Fitting an antibody Fv to a bacterial putative Se/S carrier protein

The surface we are looking at combines one side of a helix, several strands and the loops around them, with hydrophobic and charged side chains lying close together. It belongs to our target, a bacterial putative Se/S carrier protein-like domain-containing protein.

Here is the target sequence: MPKNSVFLLFHTIHDVLRAEKIMKERSAAYELVPVPRNLSSDCGMAIRLDDDPKDIGHYLSGIQIAGRFSFDGANYKRLDP

And here is the Fv we start from: VH: QVQLVQSGAEVKKPGSSVKVSCKASGYDFDDGLISWVRQAPGQGLEWMGRIIPIVDTANYAQKFQGRVTITADKSTSTAYMELSSLRSEDTAVYYCAREEPSDGGYFLIYYWGQGTTVTVSS VL: QSVLTQPPSASGTPGQRVTISCSGSSSNIGADGVNWYQQLPGTAPKLLIYDNNKRPRGVPDRFSGSKSGTSASLAISGLQSEDEADYYCAAMDLLLGSDVFGGGIKLTVL

Predicted starting complex, target first:
């Protein structure tokens, strides 16, 4: 099975920076990337993860996520924020 | 008006490094991204990576991971691309390009520098 | 070699319509918008079409783009001698995590 990429979308660049700080503090594997063109966000930046962490809402509980999407190599699936 | 002015041509020996500069003007340097794209003689365009100045973070194409370093100096509005362990296959024109923010919330490679020729020969 | 596939060349005569193709996959063209770049000899590339079919300011409406599934096309109507250039398609590849370009197509105006 191909690995999924997960994209976390945010309302502001400030929220992206706060989320990145939390990811760094936890030594999480992430990458800060431009939002894919078939997705949209208010700030144009997203966090990409290699897996779909079920507890991401707990990690980022103080940050409002605008959207969470998985990509399996062919299809996007919107996940709950 | 947006301008990207790159440093001059370089001739390098195999095994050395090259650092190309890209001075941006005409926009808020934090408001855009800078991509680096190269083009070997008679070949197509190849994306190398980008710098995201507002968060001082770079993304790299897998092919160049470990050999390329892309940085920015906000005080001079200048991006840099350094490629190490040069080989003859790295002979190319190296372009910087601004990724412009769009209404859809994504970035678009739009404005290009003039290119910097790097020749790697013994 | 290139992630996106383009034929190496195409030709046409002034006044004709030419169509330039680009073939990708579900992880790039199928999932992301397609941009097109024109490169005149000895110059830097120039954005021609973005987000499949949109033209930036200053690009004539005789240039048009389309996308179907994992393939994209650039059409040039009313072909002119100054359209002789290399043309590249581009997209983000969501599995590679990088931007990718086609190999380029050299358009000759006869």
């Amino acid at each position: 099975m191909p690995k999924n990429s997960v994209f976390l979308l945010f309302h502001t660049i400030h929220d992206v920076l706060r989320a990145e700080k939390i990811m760094k503090e936890r030594s999480a594997a992430y990458e800060l990337v431009p939002v894919p063109r078939n997705l949209s966000s208010d700030c144009g930046m997203a966090i990409r993860l290699d897996d779909d962490p079920k507890d991401i809402g707990h990690y980022l509980s103080g940050i409002q996520i605008a959207g969470r999407f998985s990509f399996d190599g062919a299809n996007y699936k919107r996940l709950d924020p | 008006q947006v301008q990207l002015v790159q440093s001059g041509a370089e001739v390098k020996k195999p095994g050395s490094s090259v650092k190309v500069s890209c001075k941006a003007s005409g926009y808020d340097f934090d408001d855009g991204l800078i991509s680096w794209v190269r083009q070997a003689p008679g070949q197509g365009l190849e994306w190398m990576g980008r710098i995201i100045p507002i968060v001082d973070t770079a993304n790299y194409a897998q092919k160049f991971q470990g050999r390329v370093t892309i940085t920015a100096d906000k005080s001079t509005s200048t991006a840099y691309m350094e490629l190490s362990s040069l080989r003859s296959e790295d002979t190319a024109v190296y372009y910087c390009a601004r990724e412009e923010p769009s209404d859809g919330g994504y970035f678009l490679i739009y404005y290009w520098g003039q290119g910097t020729t790097v020749t790697v020969s013994s | 070699q290139s992630v996106l596939t383009q034929p190496p060349s195409a030709s046409g005569t002034p006044g004709q319509r030419v169509t330039i193709s680009c073939s990708g996959s579900s992880s790039n063209i199928g999932a992301d918008g397609v941009n097109w770049y024109q490169q005149l000899p000895g110059t830097a590339p120039k954005l021609l079409i973005y987000d499949n079919n949109k033209r930036p300011r200053g690009v004539p409406d005789r240039f048009s783009g389309s996308k179907s599934g994992t393939s994209a096309s650039l059409a040039i109507s009313g072909l002119q001698s100054e359209d002789e250039a290399d043309y590249y398609c581009a997209a983000m590849d969501l599995l590679l995590g990088s931007d990718v370009f086609g190999g380029g197509i050299k358009l000759t105006v006869l």

All the structures and binding effects we discuss are computed, so take them as reasonable guesses rather than measurements. Antibody residues carry VH or VL and are numbered sequentially along each chain; residues without a prefix are the target's. Each mutant is made from, and compared with, the best design so far, which we call the template.

We begin in CDR-H3 with VH Y106→W, which is predicted to reduce target engagement. The tyrosine rests against the target's R37. The mutant cannot be placed reliably, so we can only suspect that the indole is too bulky.

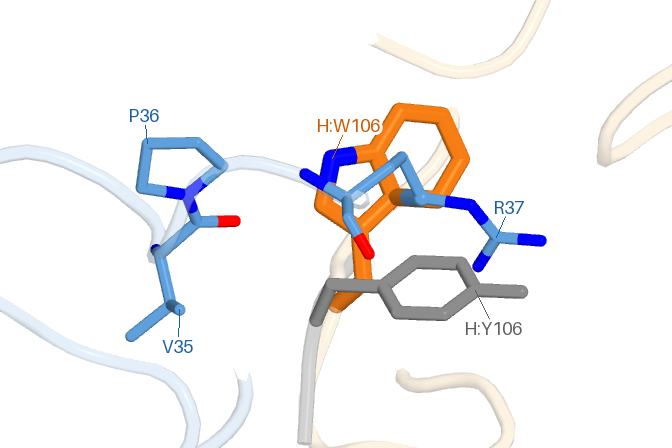
VH Y106→W beside V35, P36 and R37, with the old side chain gray, the new one orange and the target's residues blue. In every panel, a dashed line is a polar contact in that particular model; the description keeps to bonds found in a majority of the models.

With VL D32→N, in CDR-L1, the modelled interaction suffers. The aspartate lies against R37, forms a salt bridge with it and hydrogen-bonds to its backbone. Losing the charge is a plausible cause, though the mutant's binding geometry is uncertain.

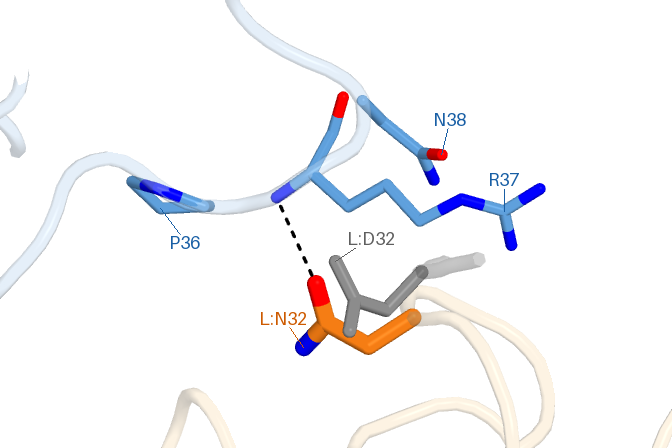
VL D32→N with target residues P36, R37 and N38.

VH L33→W, in CDR-H1, is expected to lower affinity. The leucine touches P34, and there may be no room for tryptophan, but we have no dependable structure of the mutant to check.

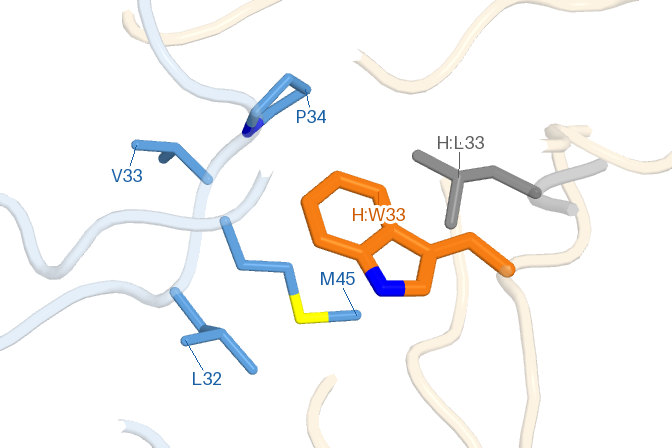
VH L33→W near the target's L32, V33, P34 and M45.

Back in CDR-H3, VH L108→F reduces computed engagement. The leucine only grazes R37 and the mutant's placement is unclear, so the contacts offer no explanation.

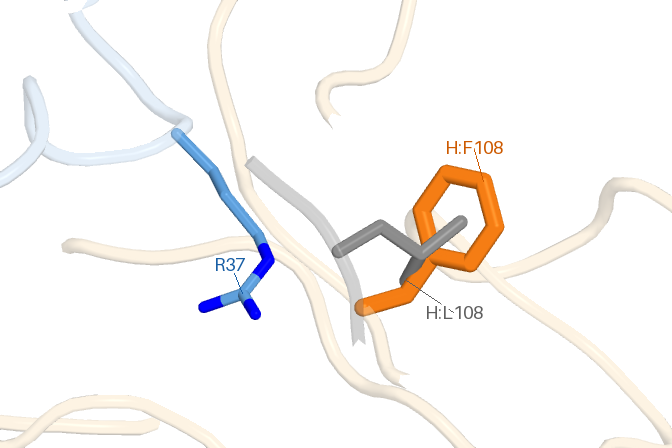
VH L108→F laid onto the template's pose, beside the target's R37.

With VH V55→A, in CDR-H2, the predicted interaction benefits greatly. Valine presses on L17 and L32, where helix meets strand, while alanine just brushes them and E20. Elsewhere, VH N59 gains packing on E31, VH L33 leaves P34, and VL S27 loses its backbone hydrogen bond with G73. Perhaps removing bulk lets the whole Fv settle differently. This mutant becomes the template.

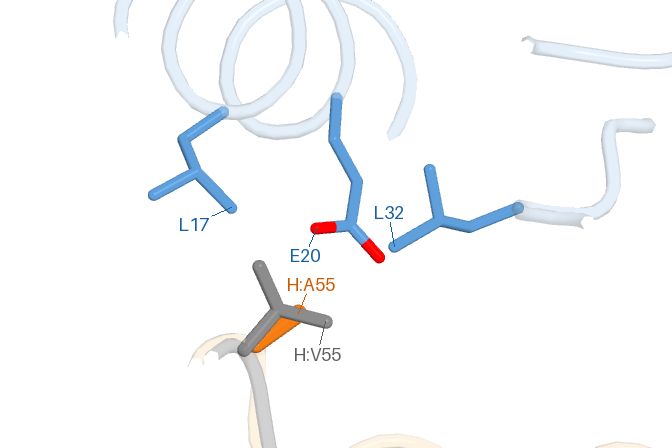
VH V55→A with the target's L17, E20 and L32.

VH F107→V, in CDR-H3, is modelled as affinity-lowering. The phenyl ring covers G44 and M45, whereas valine reaches only P34. The shorter side chain presumably leaves that patch poorly filled, and we keep the phenylalanine.

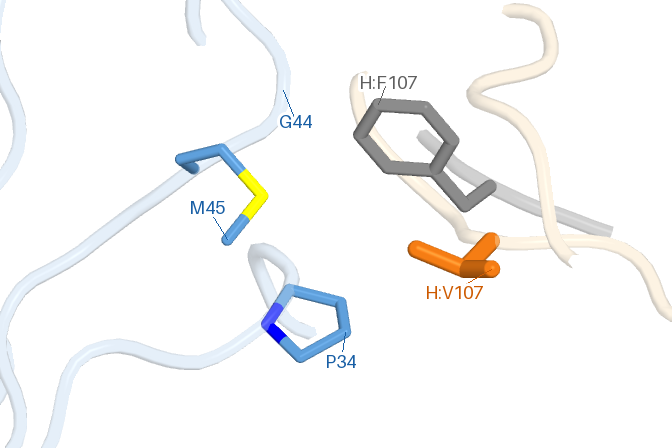
VH F107→V near target residues P34, G44 and M45.

VH I52→V, in CDR-H2, improves predicted engagement. Valine keeps the contacts with L32 and M45 despite being a carbon smaller. Around it, VH L33 now meets M45, VH T57 moves from L32 to pack against and hydrogen-bond with E20, and VH N59 gives up its hydrogen bond to E31. The gain may come from this reseating of the neighbours. We carry the mutation forward.

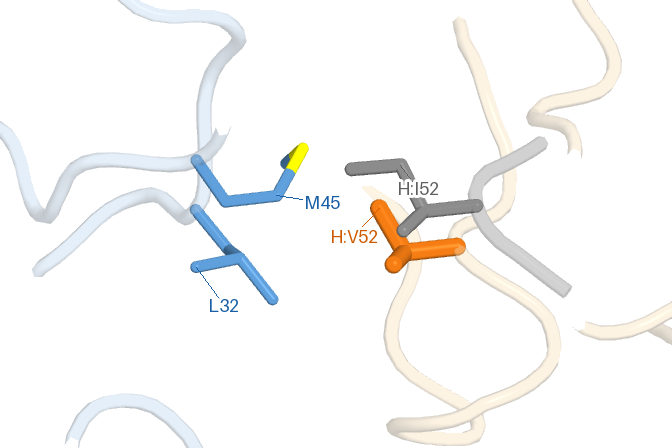
VH I52→V against the target's L32 and M45.

With VH S102→D, in CDR-H3, the computed interaction benefits. A hydrogen bond to R37 becomes a salt bridge, and the positive VL K54 no longer sits close to that arginine. Better charge pairing seems to outweigh a lost contact between VH I54 and I13. The aspartate joins the template.

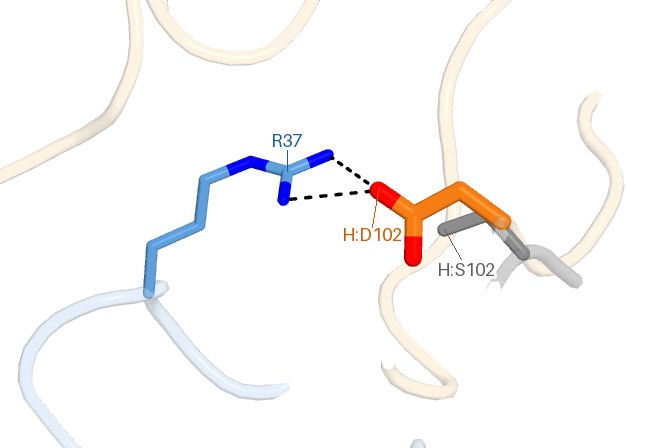
VH S102→D beside the target's R37.

VL L94→F, in CDR-L3, is predicted to lower affinity. Leucine nestles among F7, P36, F71 and Y76, with its backbone hydrogen-bonded to S5. Phenylalanine loses Y76 and S5, and the hydrogen bonds from VH T57 to K24 and from VL L95 to K3 also go. Despite some new packing elsewhere, the ring appears to fit this aromatic pocket less well, so leucine stays.

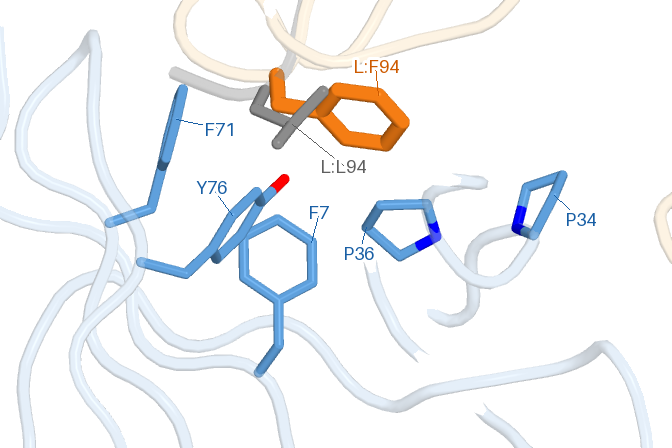
VL L94→F among the target's F7, P34, P36, F71 and Y76.

VL G30→S, in CDR-L1, leaves modelled engagement comparable to the template's. Glycine hardly reaches N38, while serine makes a backbone hydrogen bond to it. That bond brings no evident advantage, and we retain the glycine.

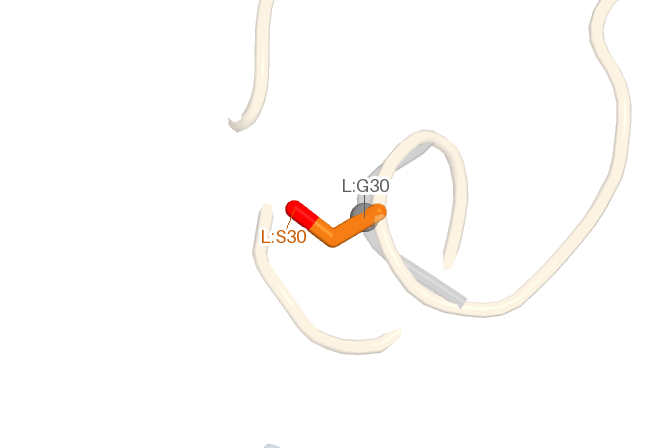
VL G30→S, with no target residue close enough to be drawn.

With VH T57→V, in CDR-H2, the predicted interaction is essentially unaffected. Valine preserves the packing on E20 but lacks the hydroxyl for threonine's hydrogen bonds to E20 and K24. VH Y106 also loses its bond to the R37 backbone, and VL L95 lets go of K3. The contacts do not explain why this costs so little. The template is unchanged.

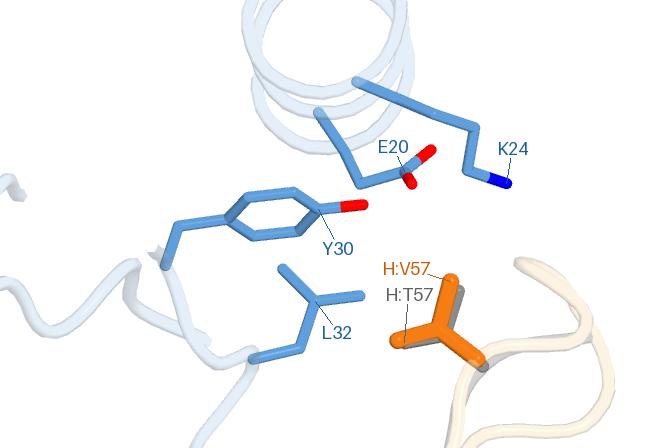
VH T57→V with target residues E20, K24, Y30 and L32.

VH G105→S, in CDR-H3, is expected to lower affinity sharply. Glycine merely skims G44, whereas serine touches C43 and hydrogen-bonds with the backbones of S41 and G44. However, VH Y106 loses its bond to the R37 backbone, VL L95 loses its bond to K3, and VL M92 slides from V33 to P36. The loop may need glycine's flexibility more than it needs extra contacts.

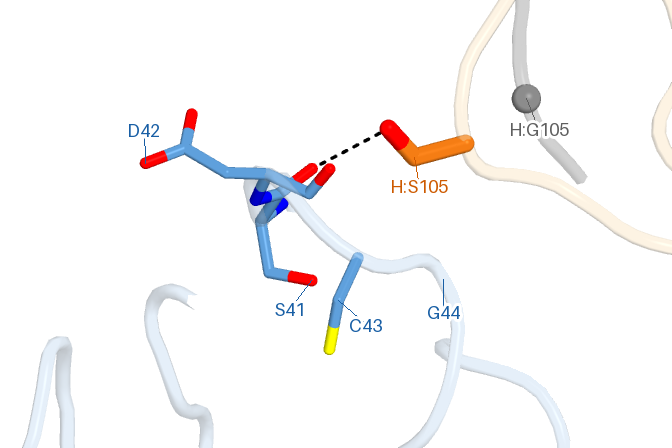
VH G105→S alongside the target's S41, D42, C43 and G44.

Next door, VH Y106→I greatly reduces predicted engagement. In this template the tyrosine lies along V35, P36 and R37 and hydrogen-bonds to the backbones of R37 and L39. Isoleucine keeps only the packing on V35 and R37. Taken with the tryptophan mutant, this suggests that the target loop suits a ring of tyrosine's size tipped with a hydroxyl.

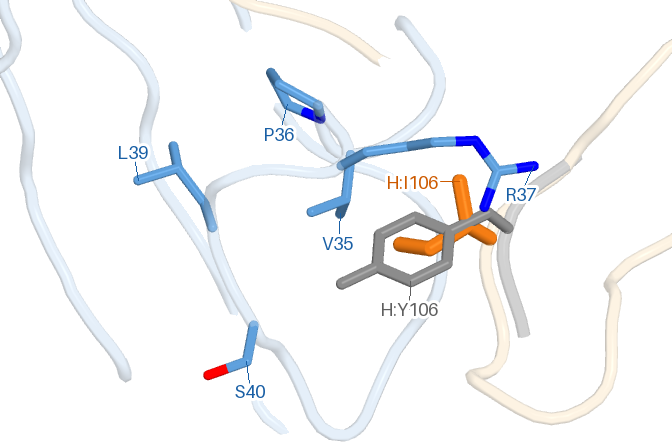
VH Y106→I with the target's V35, P36, R37, L39 and S40.

With VL L95→S, in CDR-L3, the modelled interaction suffers. Leucine contacts K3, N4, F71 and G73, and its backbone bonds to K3. In the mutant, these give way to backbone hydrogen bonds from the serine and VL L94 to R48, and VH Y106 loses its bond to R37. The new polar contacts apparently cannot repay the lost packing.

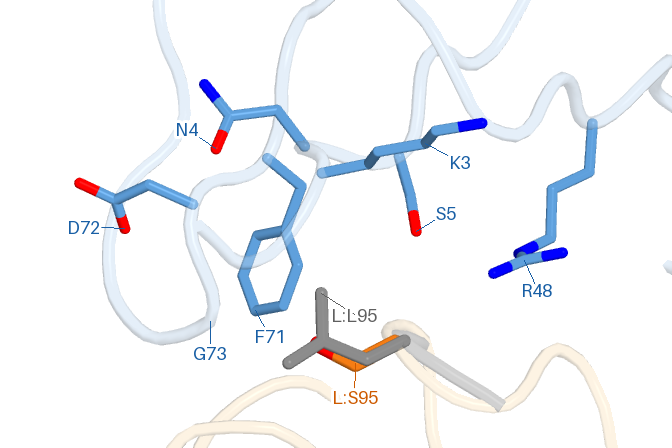
VL L95→S near target residues including K3, N4, R48, F71 and G73.

VH R50→I, in CDR-H2, is computed to be strongly affinity-lowering. The arginine leans on P34, and a short, branched side chain might not reach it. With no trustworthy placement for the mutant, the size of the loss remains unexplained.

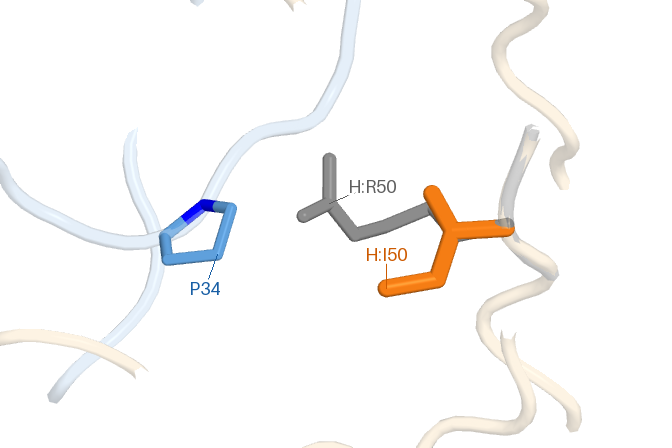
VH R50→I laid onto the template's pose, beside the target's P34.

VL S27→Y, in CDR-L1, reduces expected engagement. Serine sits against F71 and G73, bonding backbone to backbone with G73. Tyrosine trades that bond for others to the K3 and D72 backbones and adds packing on D72. Meanwhile VL S26 comes off A74 and VL L95 loses its bond to K3, so the large ring may be displacing its neighbours.

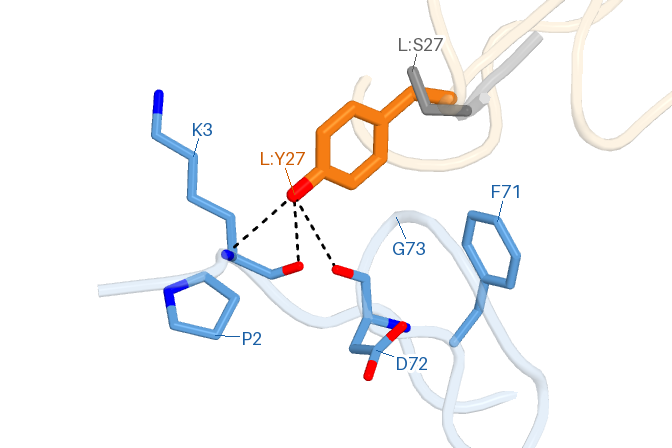
VL S27→Y with the target's P2, K3, F71, D72 and G73.

With VL L95→F, the predicted interaction suffers. Like leucine, the ring touches N4, F71 and G73, but it exchanges K3 for D72, and its backbone bond moves to R48. VL S27 also loses its hold on G73. Since serine fares worse too, leucine's intermediate size probably matters.

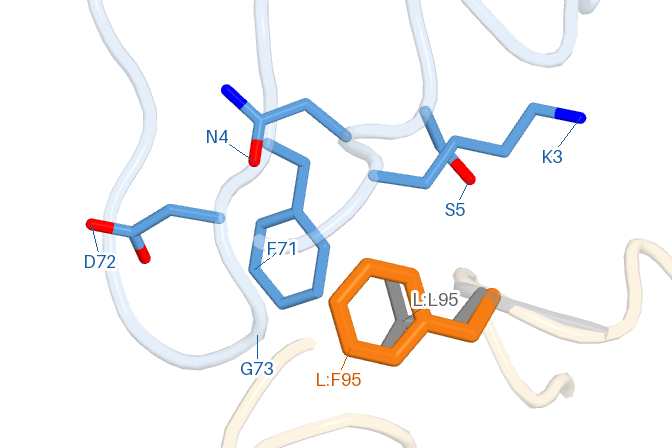
VL L95→F near target residues including K3, N4, F71, D72 and G73.

VH F107→H greatly reduces modelled engagement. Phenylalanine in this template covers P34, G44 and M45. Histidine keeps P34 but turns to R37, and the adjacent VH Y106 loses its packing on V35 and P36 and its bond to the R37 backbone. Together with the valine mutant, this points to a need for both size and hydrophobicity.

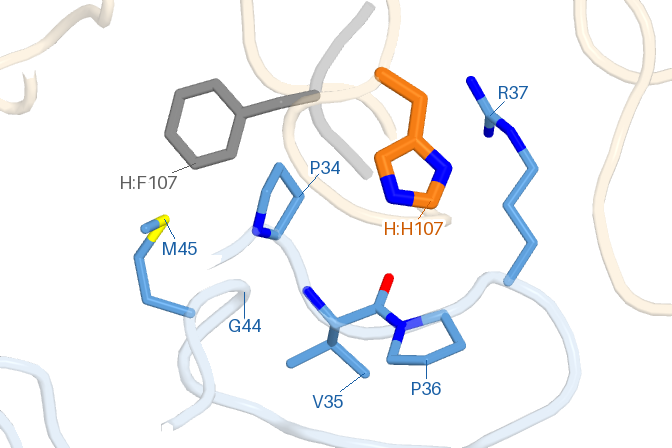
VH F107→H with the target's P34, V35, P36, R37, G44 and M45.

Our best design, then, is VH V55→A/I52→V/S102→D, which is predicted to bind far better than the starting Fv and has a confidently modelled interface.

Here is its sequence: VH: QVQLVQSGAEVKKPGSSVKVSCKASGYDFDDGLISWVRQAPGQGLEWMGRIVPIADTANYAQKFQGRVTITADKSTSTAYMELSSLRSEDTAVYYCAREEPDDGGYFLIYYWGQGTTVTVSS VL: QSVLTQPPSASGTPGQRVTISCSGSSSNIGADGVNWYQQLPGTAPKLLIYDNNKRPRGVPDRFSGSKSGTSASLAISGLQSEDEADYYCAAMDLLLGSDVFGGGIKLTVL

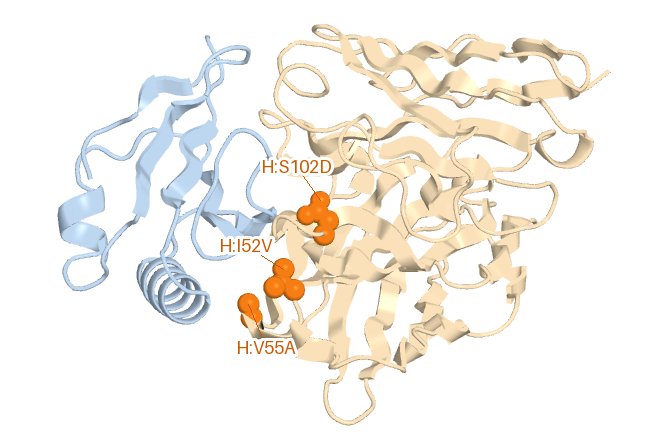
The whole final complex, with the target pale blue, the binder pale orange and the side chains that differ from the start as orange spheres.

So what does this target want? In CDR-H3, the predictions favor tyrosine at VH 106 along the V35 to L39 loop, phenylalanine at VH 107 over P34, G44 and M45, and glycine at VH 105, with VH R50 from CDR-H2 also resting on P34. Around R37 they favor aspartates: in the final model, VH D102 and VL D51 form salt bridges with it, while VL D32 bonds to its backbone.

Facing L17, L32 and M45, the predictions favor small hydrophobic residues, alanine at VH 55 and valine at VH 52. Around F71 and G73, they prefer leucines at VL 94 and 95 and serine at VL 27. VL 30 tolerates serine, and VH 57 tolerates valine. They discourage adding aromatic bulk at the positions we have tried, replacing the CDR-H3 rings, neutralizing VL D32, and gaining a local hydrogen bond at the expense of the neighbours' fit.